Designing a nanobody against a YbaB/EbfC family protein

The target was a YbaB/EbfC family nucleoid-associated protein from an Elusimicrobiota bacterium: MFEKMKQLMDMRKMAQEAERRLGETRVEKSALGGKLRIVVDGNHRVESLFIDDSLLNPAQKTVVEKALAALLTETAEAVKREAASKAMEMMKGMKLPGM

The starting nanobody, numbered sequentially along its chain, was: QVQLQESGGGLVQAGGSLKLSCTASGLNFSDYEMGWFRQIARKKREFVASIASDGDPTNYLDSVKGRFIISRDDAKNTLYLQMNSLKPEDTAVYYCAALNLAPTNGVLPMRLYWGQGTQVTVSS

The predicted pose of the binder on its target:
């Protein structure tokens, strides 16, 4: 009973540390010459989005939609790479359950 | 359900070699950082080696560098540990670990799994 409870608490502590470390990372990506920019943290939370005023009109709808879709995909891949880097760091210092 | 199953442990004389395998099921293997840990009797478990999800970089405990080689075969969902020049102090239960720090639908941005362990005994 207590051994299983300690294992669950250790896992919870590790998960909280992972979320903290990922939340401190930032990925910034841009498109359309910097007129479209996004900042996302390592937990995939969007911190900011910038759209230049020149893109805010109906004539630019398709251009913005395509660029944003590509930007979101590129950003997700970059966040995945940062998460993989943090996993390698955590594995080196990982304490096993119950230890 | 996720399962990690180690195999390849056994008894070997000092100076000998063993190759451990860890077969994974129920997960997308290529998304996971993989590692080996060992528990020496009456001591805490220690990190032995790790390998990134794309195969590079690798990391090793200082005392096993140059003797142990971690590798992965994503087509077979299998992690390996080639153990050469084995010493009595390498005697332990060896555990496979899988870690992914990827977005989930839950609150927790982490998935961590352990195998059941395989005994390695190195006699002098």
């Amino acid at each position: 009973m207590f051994e299983k409870m300690k294992q669950l608490m250790d896992m919870r502590k590790m998960a909280q540390e992972a979320e903290r470390r990922l939340g401190e990372t930032r990925v910034e990506k841009s498109a359309l010459g910097g007129k479209l920019r996004i900042v996302v943290d390592g937990n995939h939370r969007v911190e900011s989005l910038f759209i230049d005023d020149s893109l805010l009109n109906p004539a630019q709808k398709t251009v913005v939609e395509k660029a944003l879709a590509a930007l979101l995909t590129e950003t997700a891949e970059a966040v995945k790479r940062e998460a993989a880097s943090k996993a390698m760091e955590m594995m080196k210092g990982m304490k096993l359950p119950g230890m | 359900q996720v399962q990690l199953q180690e195999s390849g442990g056994g008894l070997v004389q000092a100076g000998g070699s063993l190759k451990l395998s860890c077969t994974a099921s129920g997960l997308n293997f290529s998304d996971y950082e993989m590692g080996w840990f060992r528990q020496i009797a009456r001591k805490k478990r220690e990190f032995v080696a790790s390998i990134a999800s794309d195969g590079d970089p690798t990391n090793y405990l200082d005392s096993v560098k140059g003797r142990f080689i971690i590798s992965r075969d994503d087509a077979k969902n299998t992690l390996y540990l080639q153990m050469n020049s084995l010493k009595p102090e390498d005697t332990a239960v060896y555990y496979c670990a899988a870690l992914n720090l990827a977005p989930t639908n839950g609150v927790l941005p982490m998935r961590l799994y352990w195998g059941q362990g395989t005994q390695v005994t190195v006699s002098s």

Every structure and every verdict on binding here was computed, and none was measured.

Round 1 tried D31->G/I51->L/L99->N/L101->K. The binder's D31 had formed a salt bridge with target K80, and I51 had grazed M88. In CDR3, L99 had rested on the target's A87 and M91, and L101 on A18, K86, A87 and M90. Against the starting design, the predicted advantage went to the start. The variant found no reliable pose, perhaps because it gave up a charge pair while putting polar groups on a greasy surface.

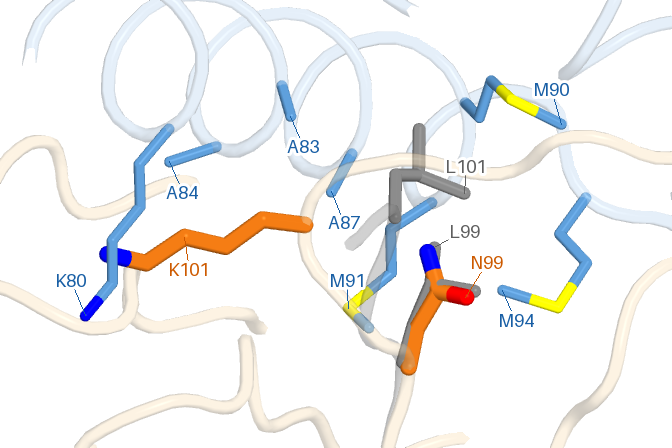
L99->N/L101->K overlaid on the earlier pose near target A87, M90 and M91, with old side chains gray, new ones orange and target residues blue. Here and below, any dashes link polar atoms that lie close in one sampled model; the discussion ignores those that don't recur across predictions.

Round 2 made A52->I/L112->G. A52, in CDR2, had touched target M88, and L112, in CDR3, had lain against M11 and M94. I'd call this pair a predicted loser for binding. Its placement was uncertain. Glycine left nothing to cover those methionines, though the bulkier isoleucine could also have been responsible.

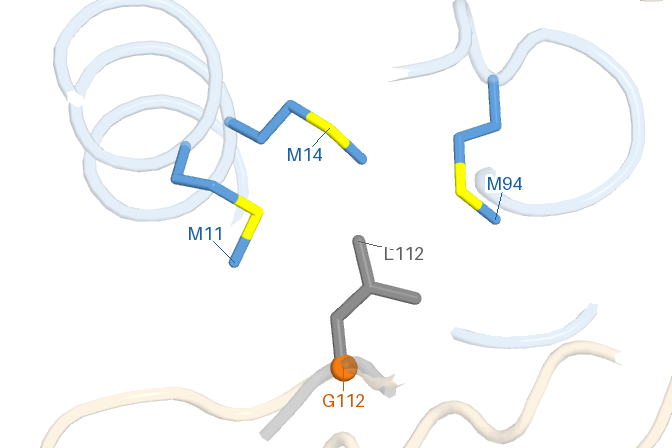
L112->G overlaid on the earlier pose, with target M11, M14 and M94.

Round 3 changed only L101->V, at the leucine spanning target A18, K86, A87 and M90. The variant was expected to bind more weakly than the current lead, still the starting design. No convincing complex emerged. Valine branches right beside the backbone, and that shape may have suited this loop position poorly.

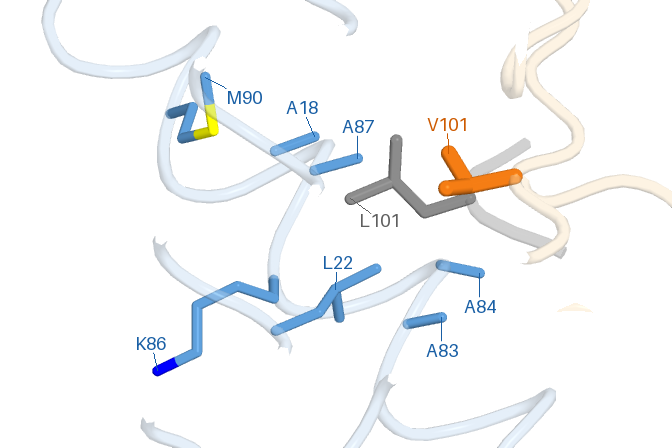
L101->V beside target A18, K86, A87 and M90.

Round 4 paired L108->I/L112->N, both in CDR3. L108 had contacted target A15, and L112 had covered M11 and M94. In predicted binding, the current lead came out ahead. The variant did not dock reliably, and I suspect a polar amide was a poor partner for methionines, although the isoleucine was never tested alone.

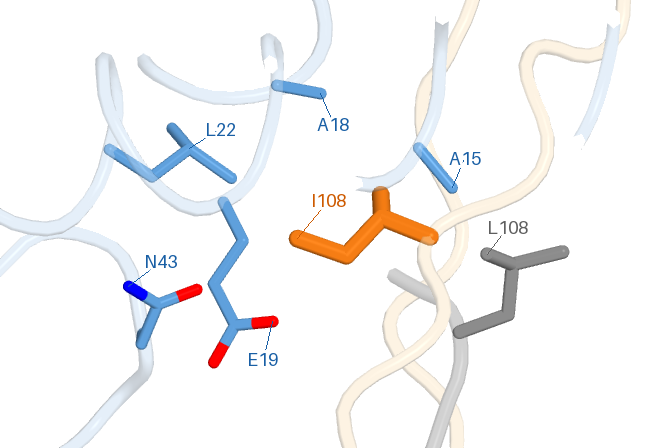
L108->I near target A15, A18 and E19.

Round 5 tested A52->L/P109->A. A52 had sat against target M88, and P109, in CDR3, against E19 and L22. I'd call this a loss for modelled binding. With no dependable pose to inspect, I could only guess that leucine crowded M88 or that removing proline loosened the loop.

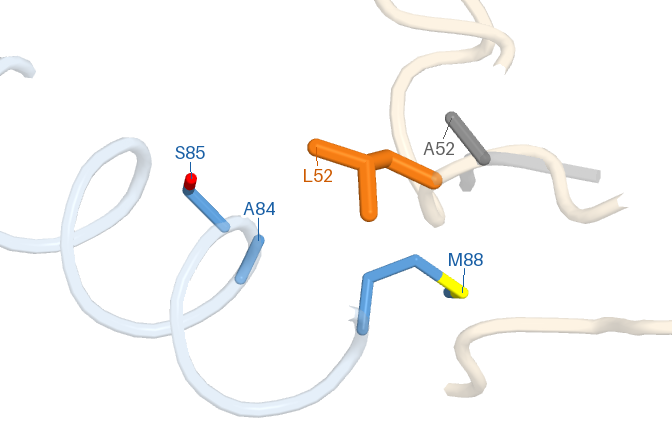
A52->L beside target A84, S85 and M88.

Round 6 made S53->V, at a CDR2 serine that had only brushed target A84. The prediction was weaker binding than the current lead. The variant had no well-defined pose, and so faint an original contact did not explain why.

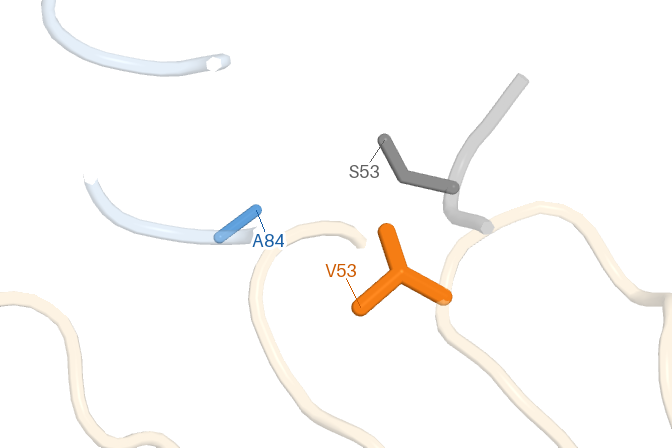
S53->V next to target A84.

Round 7 combined L99->F/L112->M. The first leucine had met target A87 and M91, the second M11 and M94. Variant versus current lead, the computed advantage stayed with the lead. The binder could not be placed with confidence. Both replacements were hydrophobic, so shape probably mattered, and a ring at 99 may have been too large.

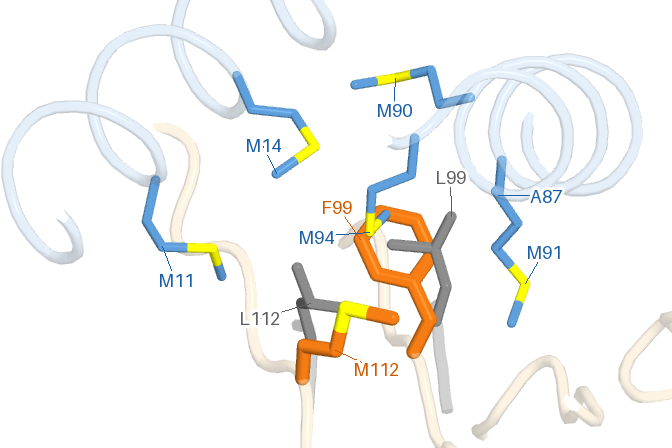
L99->F/L112->M among target M11, A87, M91 and M94.

Round 8 introduced P103->N/V107->H in CDR3. P103 had leaned on target H44, while V107 had made no lasting contact. I'd call the combination a predicted setback for binding. No trustworthy pose resulted, and the sparse original contacts offered little explanation.

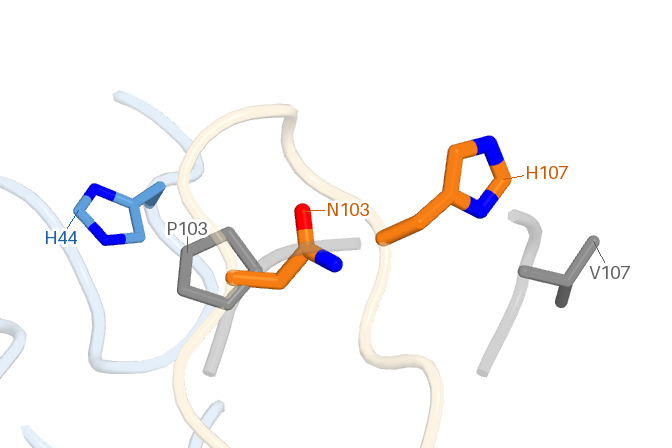
P103->N/V107->H with target H44.

Round 9 tried E33->D/A97->Y/L99->I/V107->R. E33, in CDR1, had lain on target A84 and A87. A97 had skimmed M91, L99 had touched A87 and M91, and V107 had lacked a steady partner. This variant was expected to bind less well than the current lead. Its position was unresolved. A shorter acid or a bulky tyrosine might have spoiled the fit against the target helix, but four mutations obscured the cause.

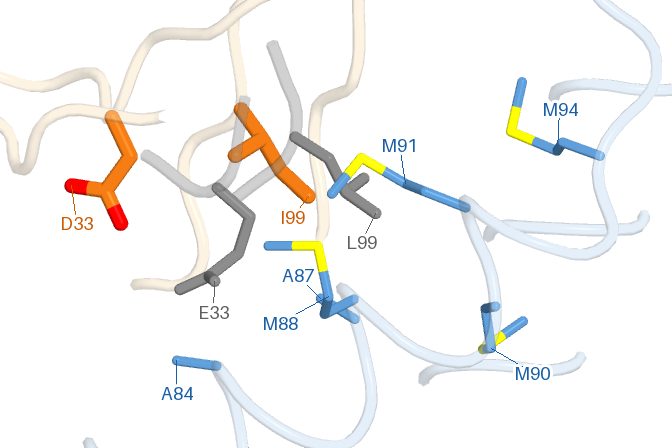
L99->I/E33->D near target A84, A87 and M91.

Round 10 made L99->A/V107->R/M110->L/L112->F, all in CDR3. L99 had contacted target A87 and M91, V107 nothing consistently, M110 the helical M11, M14 and A15, and L112 both M11 and M94. Against the current lead, predicted binding favored the variant, which became the new lead with all four mutations.

The pose shifted. The binder's F112 now reached M14, A87, M91 and M94, A99 sat on A87 and M88, L110 kept M14 and A15, and R107 had no stable partner. Binder F37 traded M94 for M88 and K92, and D54 gained R81, while E33 lost A87 and R45 lost L96. Flexible methionines mold well around aromatic rings, so a ring at 112 with less bulk at 99 plausibly seated the binder better, though no mutation could be credited alone.

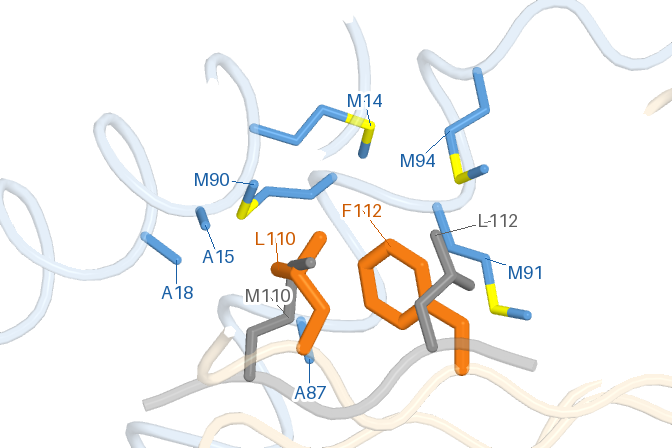
M110->L/L112->F against target M14, A15, M91 and M94.

Round 11 tested N100->T, at a CDR3 residue resting on target A84. I'd call it a loser for predicted binding. Threonine kept that contact, and the binder gained E33 on S85, A99 on M91 and L110 on A87, but lost L110 on A15 and F112 on A87. The branched side chain may have nudged the loop, though this exchange of contacts did not clearly explain the decline.

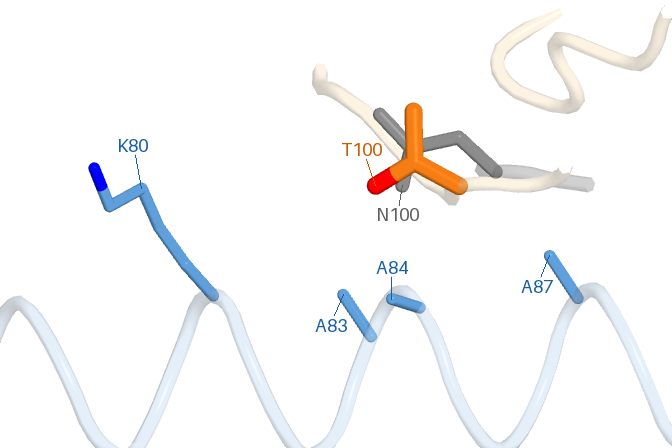
N100->T beside target A83, A84 and A87.

Round 12 tried E33->D/D54->I/A99->L/L101->V. E33 had touched target A84 and M88, and D54, in CDR2, had made a salt bridge with R81. A99 had met A87 and M88, and L101 had spanned A18, L22, A83, K86, A87 and M90. The variant was expected to bind far more weakly than the current lead. It yielded no credible pose. Removing the salt bridge, restoring bulk at 99 and repeating the valine from round 3 could each have contributed.

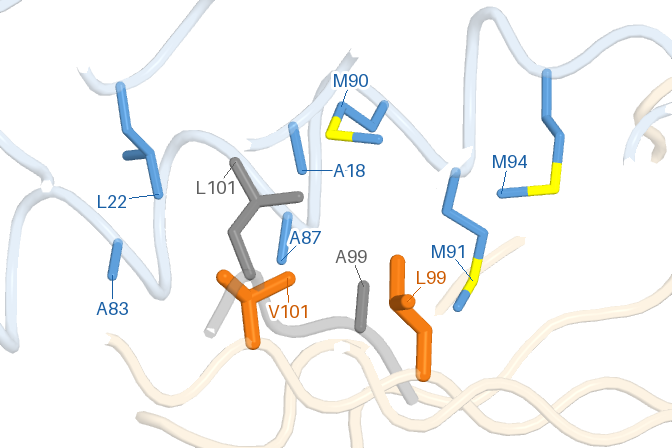
L101->V/A99->L near target L22, A87, M90 and M91.

Round 13 paired L101->A/P109->E. L101 had held that same broad patch, from target A18 and L22 to M90, and P109 had touched A15. Here the predicted advantage over the current lead went to the variant, and both mutations were carried forward.

A101 touched only A83, and E109 had no persistent contact. Elsewhere, the binder's E33 gained S85, R45 regained L96 and P103 regained H44, while S50 lost M88. Broad contact at 101 was apparently dispensable. Alanine may have let the loop settle, or glutamate may have suited an exposed position, but the two were not separated.

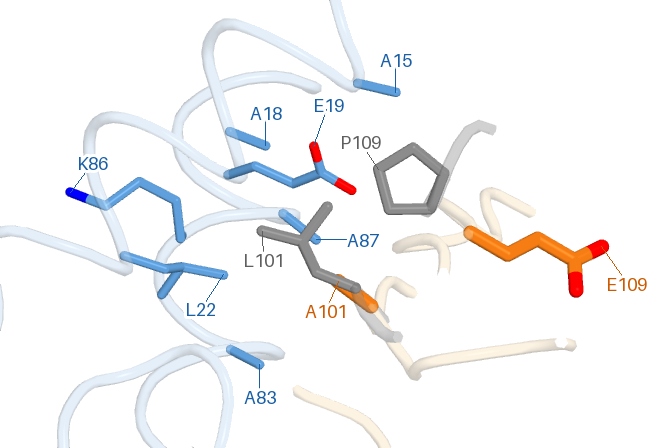
L101->A/P109->E near target A15, L22, A83 and A87.

Round 14 made D31->N/A101->F/L110->I/F112->I. D31 had paired with target K80, and A101 had touched A83. L110 had covered M14, A15 and M90, and F112 had met M14, A87, M91 and M94. I'd call this set a step backward for modelled binding.

N31 only grazed K80 and A84, and I112 kept just M91 and M94. F101 spread over A18, L22, A83, K86 and A87, I110 traded A15 for A87, and E33 gained a hydrogen bond to the S85 backbone. Losing the salt bridge and the ring at 112 probably outweighed those gains.

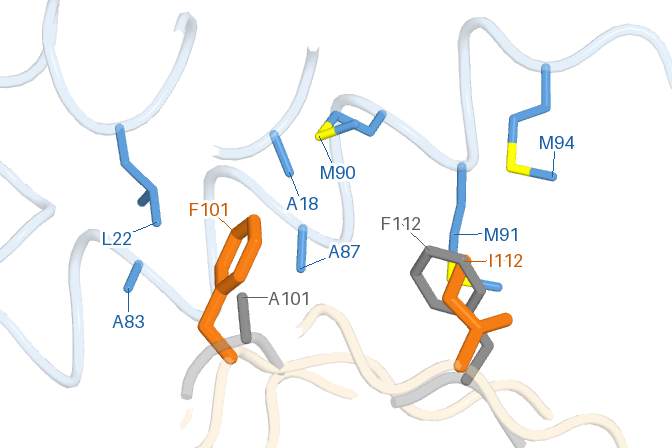
A101->F/F112->I among target L22, A83, M91 and M94.

Round 15 tested L108->M/L110->E. L108 had lain on target A18, E19 and L22, with a backbone hydrogen bond to E19, and L110 on M14, A15 and M90. The prediction was much weaker binding than the current lead. No reliable complex formed in the model. Burying a charge among methionines is costly, making glutamate the likelier culprit.

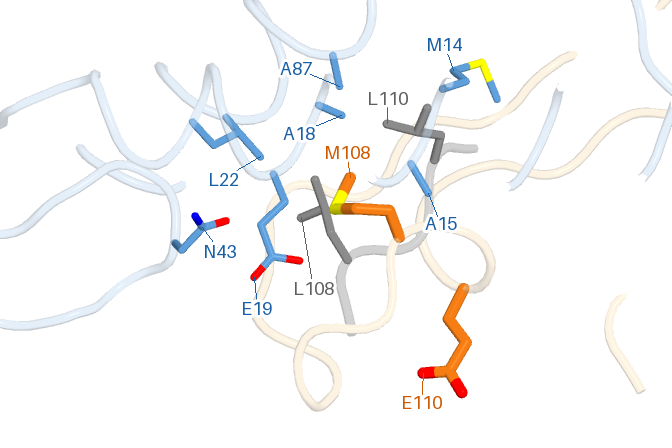
L108->M/L110->E beside target M14, A15, E19 and L22.

Round 16 tried A97->F/A98->L/N100->A/P103->V in CDR3. A97 had touched target M91, A98 had barely reached it, N100 had rested on A84, and P103 on H44. Variant versus current lead, predicted binding favored the lead by a wide margin.

The binder moved. F97 met M88 and M91, L98 had no steady contact, A100 merely brushed A84, and V103 kept H44. Binder E33 left A84 and S85 for a salt bridge with K92, and binder K44 reached K95 and L96, but the bridge from D31 to K80 broke. The added bulk may have pushed the binder off its seat.

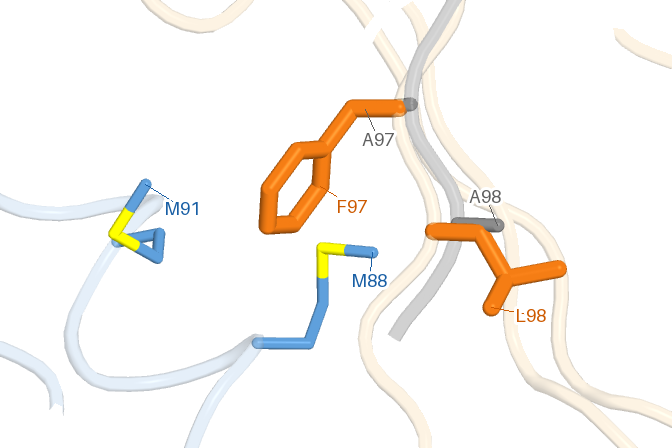
A97->F/A98->L near target M88 and M91, with the old binder overlaid on the new pose.

Round 17 made the single mutation P103->Y, where proline had leaned on target H44. I'd call it a winner for predicted binding, and it became the lead. Tyrosine packed against E19 and N43 and hydrogen-bonded to both, while binder L110 gained A87. A long ring with a hydroxyl tip probably suited this polar patch in a way the shorter asparagine and valine, tried only alongside other mutations, could not.

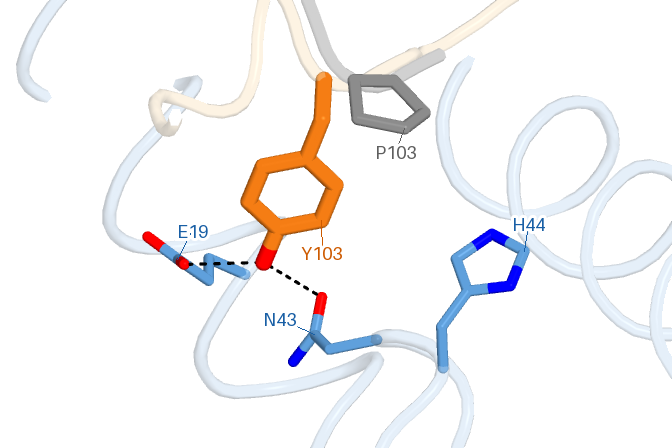
P103->Y with target E19, N43 and H44.

That design was the best overall, carrying L99->A/L101->A/P103->Y/V107->R/P109->E/M110->L/L112->F. It was predicted to bind far better than the start, although its modelled interface was only moderately certain.

Its sequence was: QVQLQESGGGLVQAGGSLKLSCTASGLNFSDYEMGWFRQIARKKREFVASIASDGDPTNYLDSVKGRFIISRDDAKNTLYLQMNSLKPEDTAVYYCAAANAAYTNGRLELRFYWGQGTQVTVSS

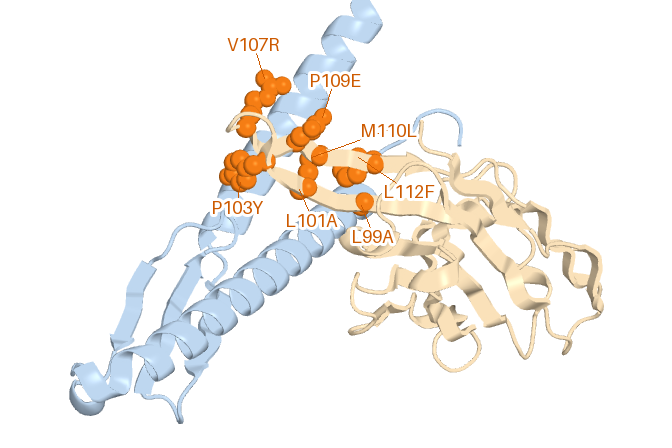
The final complex, with the target pale blue, the binder pale orange and side chains changed from the start as orange spheres.

So what did this target want? The predictions favored hydrophobic cover for its methionine-rich helices. On the binder, that meant an aromatic F112 among target M11, M14, M90, M91 and M94, with leucines at 108 and 110 along the helix bearing A15 and A18. Framework F37 and W114 completed the cover around M91. Small alanines at binder 97, 99 and 101 suited the close approach to the helix running from A83 to M91. At the polar margins, the models favored the acids D31 and D54 opposite target K80 and R81, and Y103 reaching E19 and N43.

The predictions argued against valine at binder 101 and threonine at 100, each tested alone, as was the unexplained loss with valine at 53. Less directly, they disfavored extra bulk at 52, 97 and 99, a charge at 110, a small or polar residue at 112, and removal of either salt bridge. Binder R107 arrived with a successful group but ended near the like-charged target R12, so I would not count it as something the predictions favored in itself.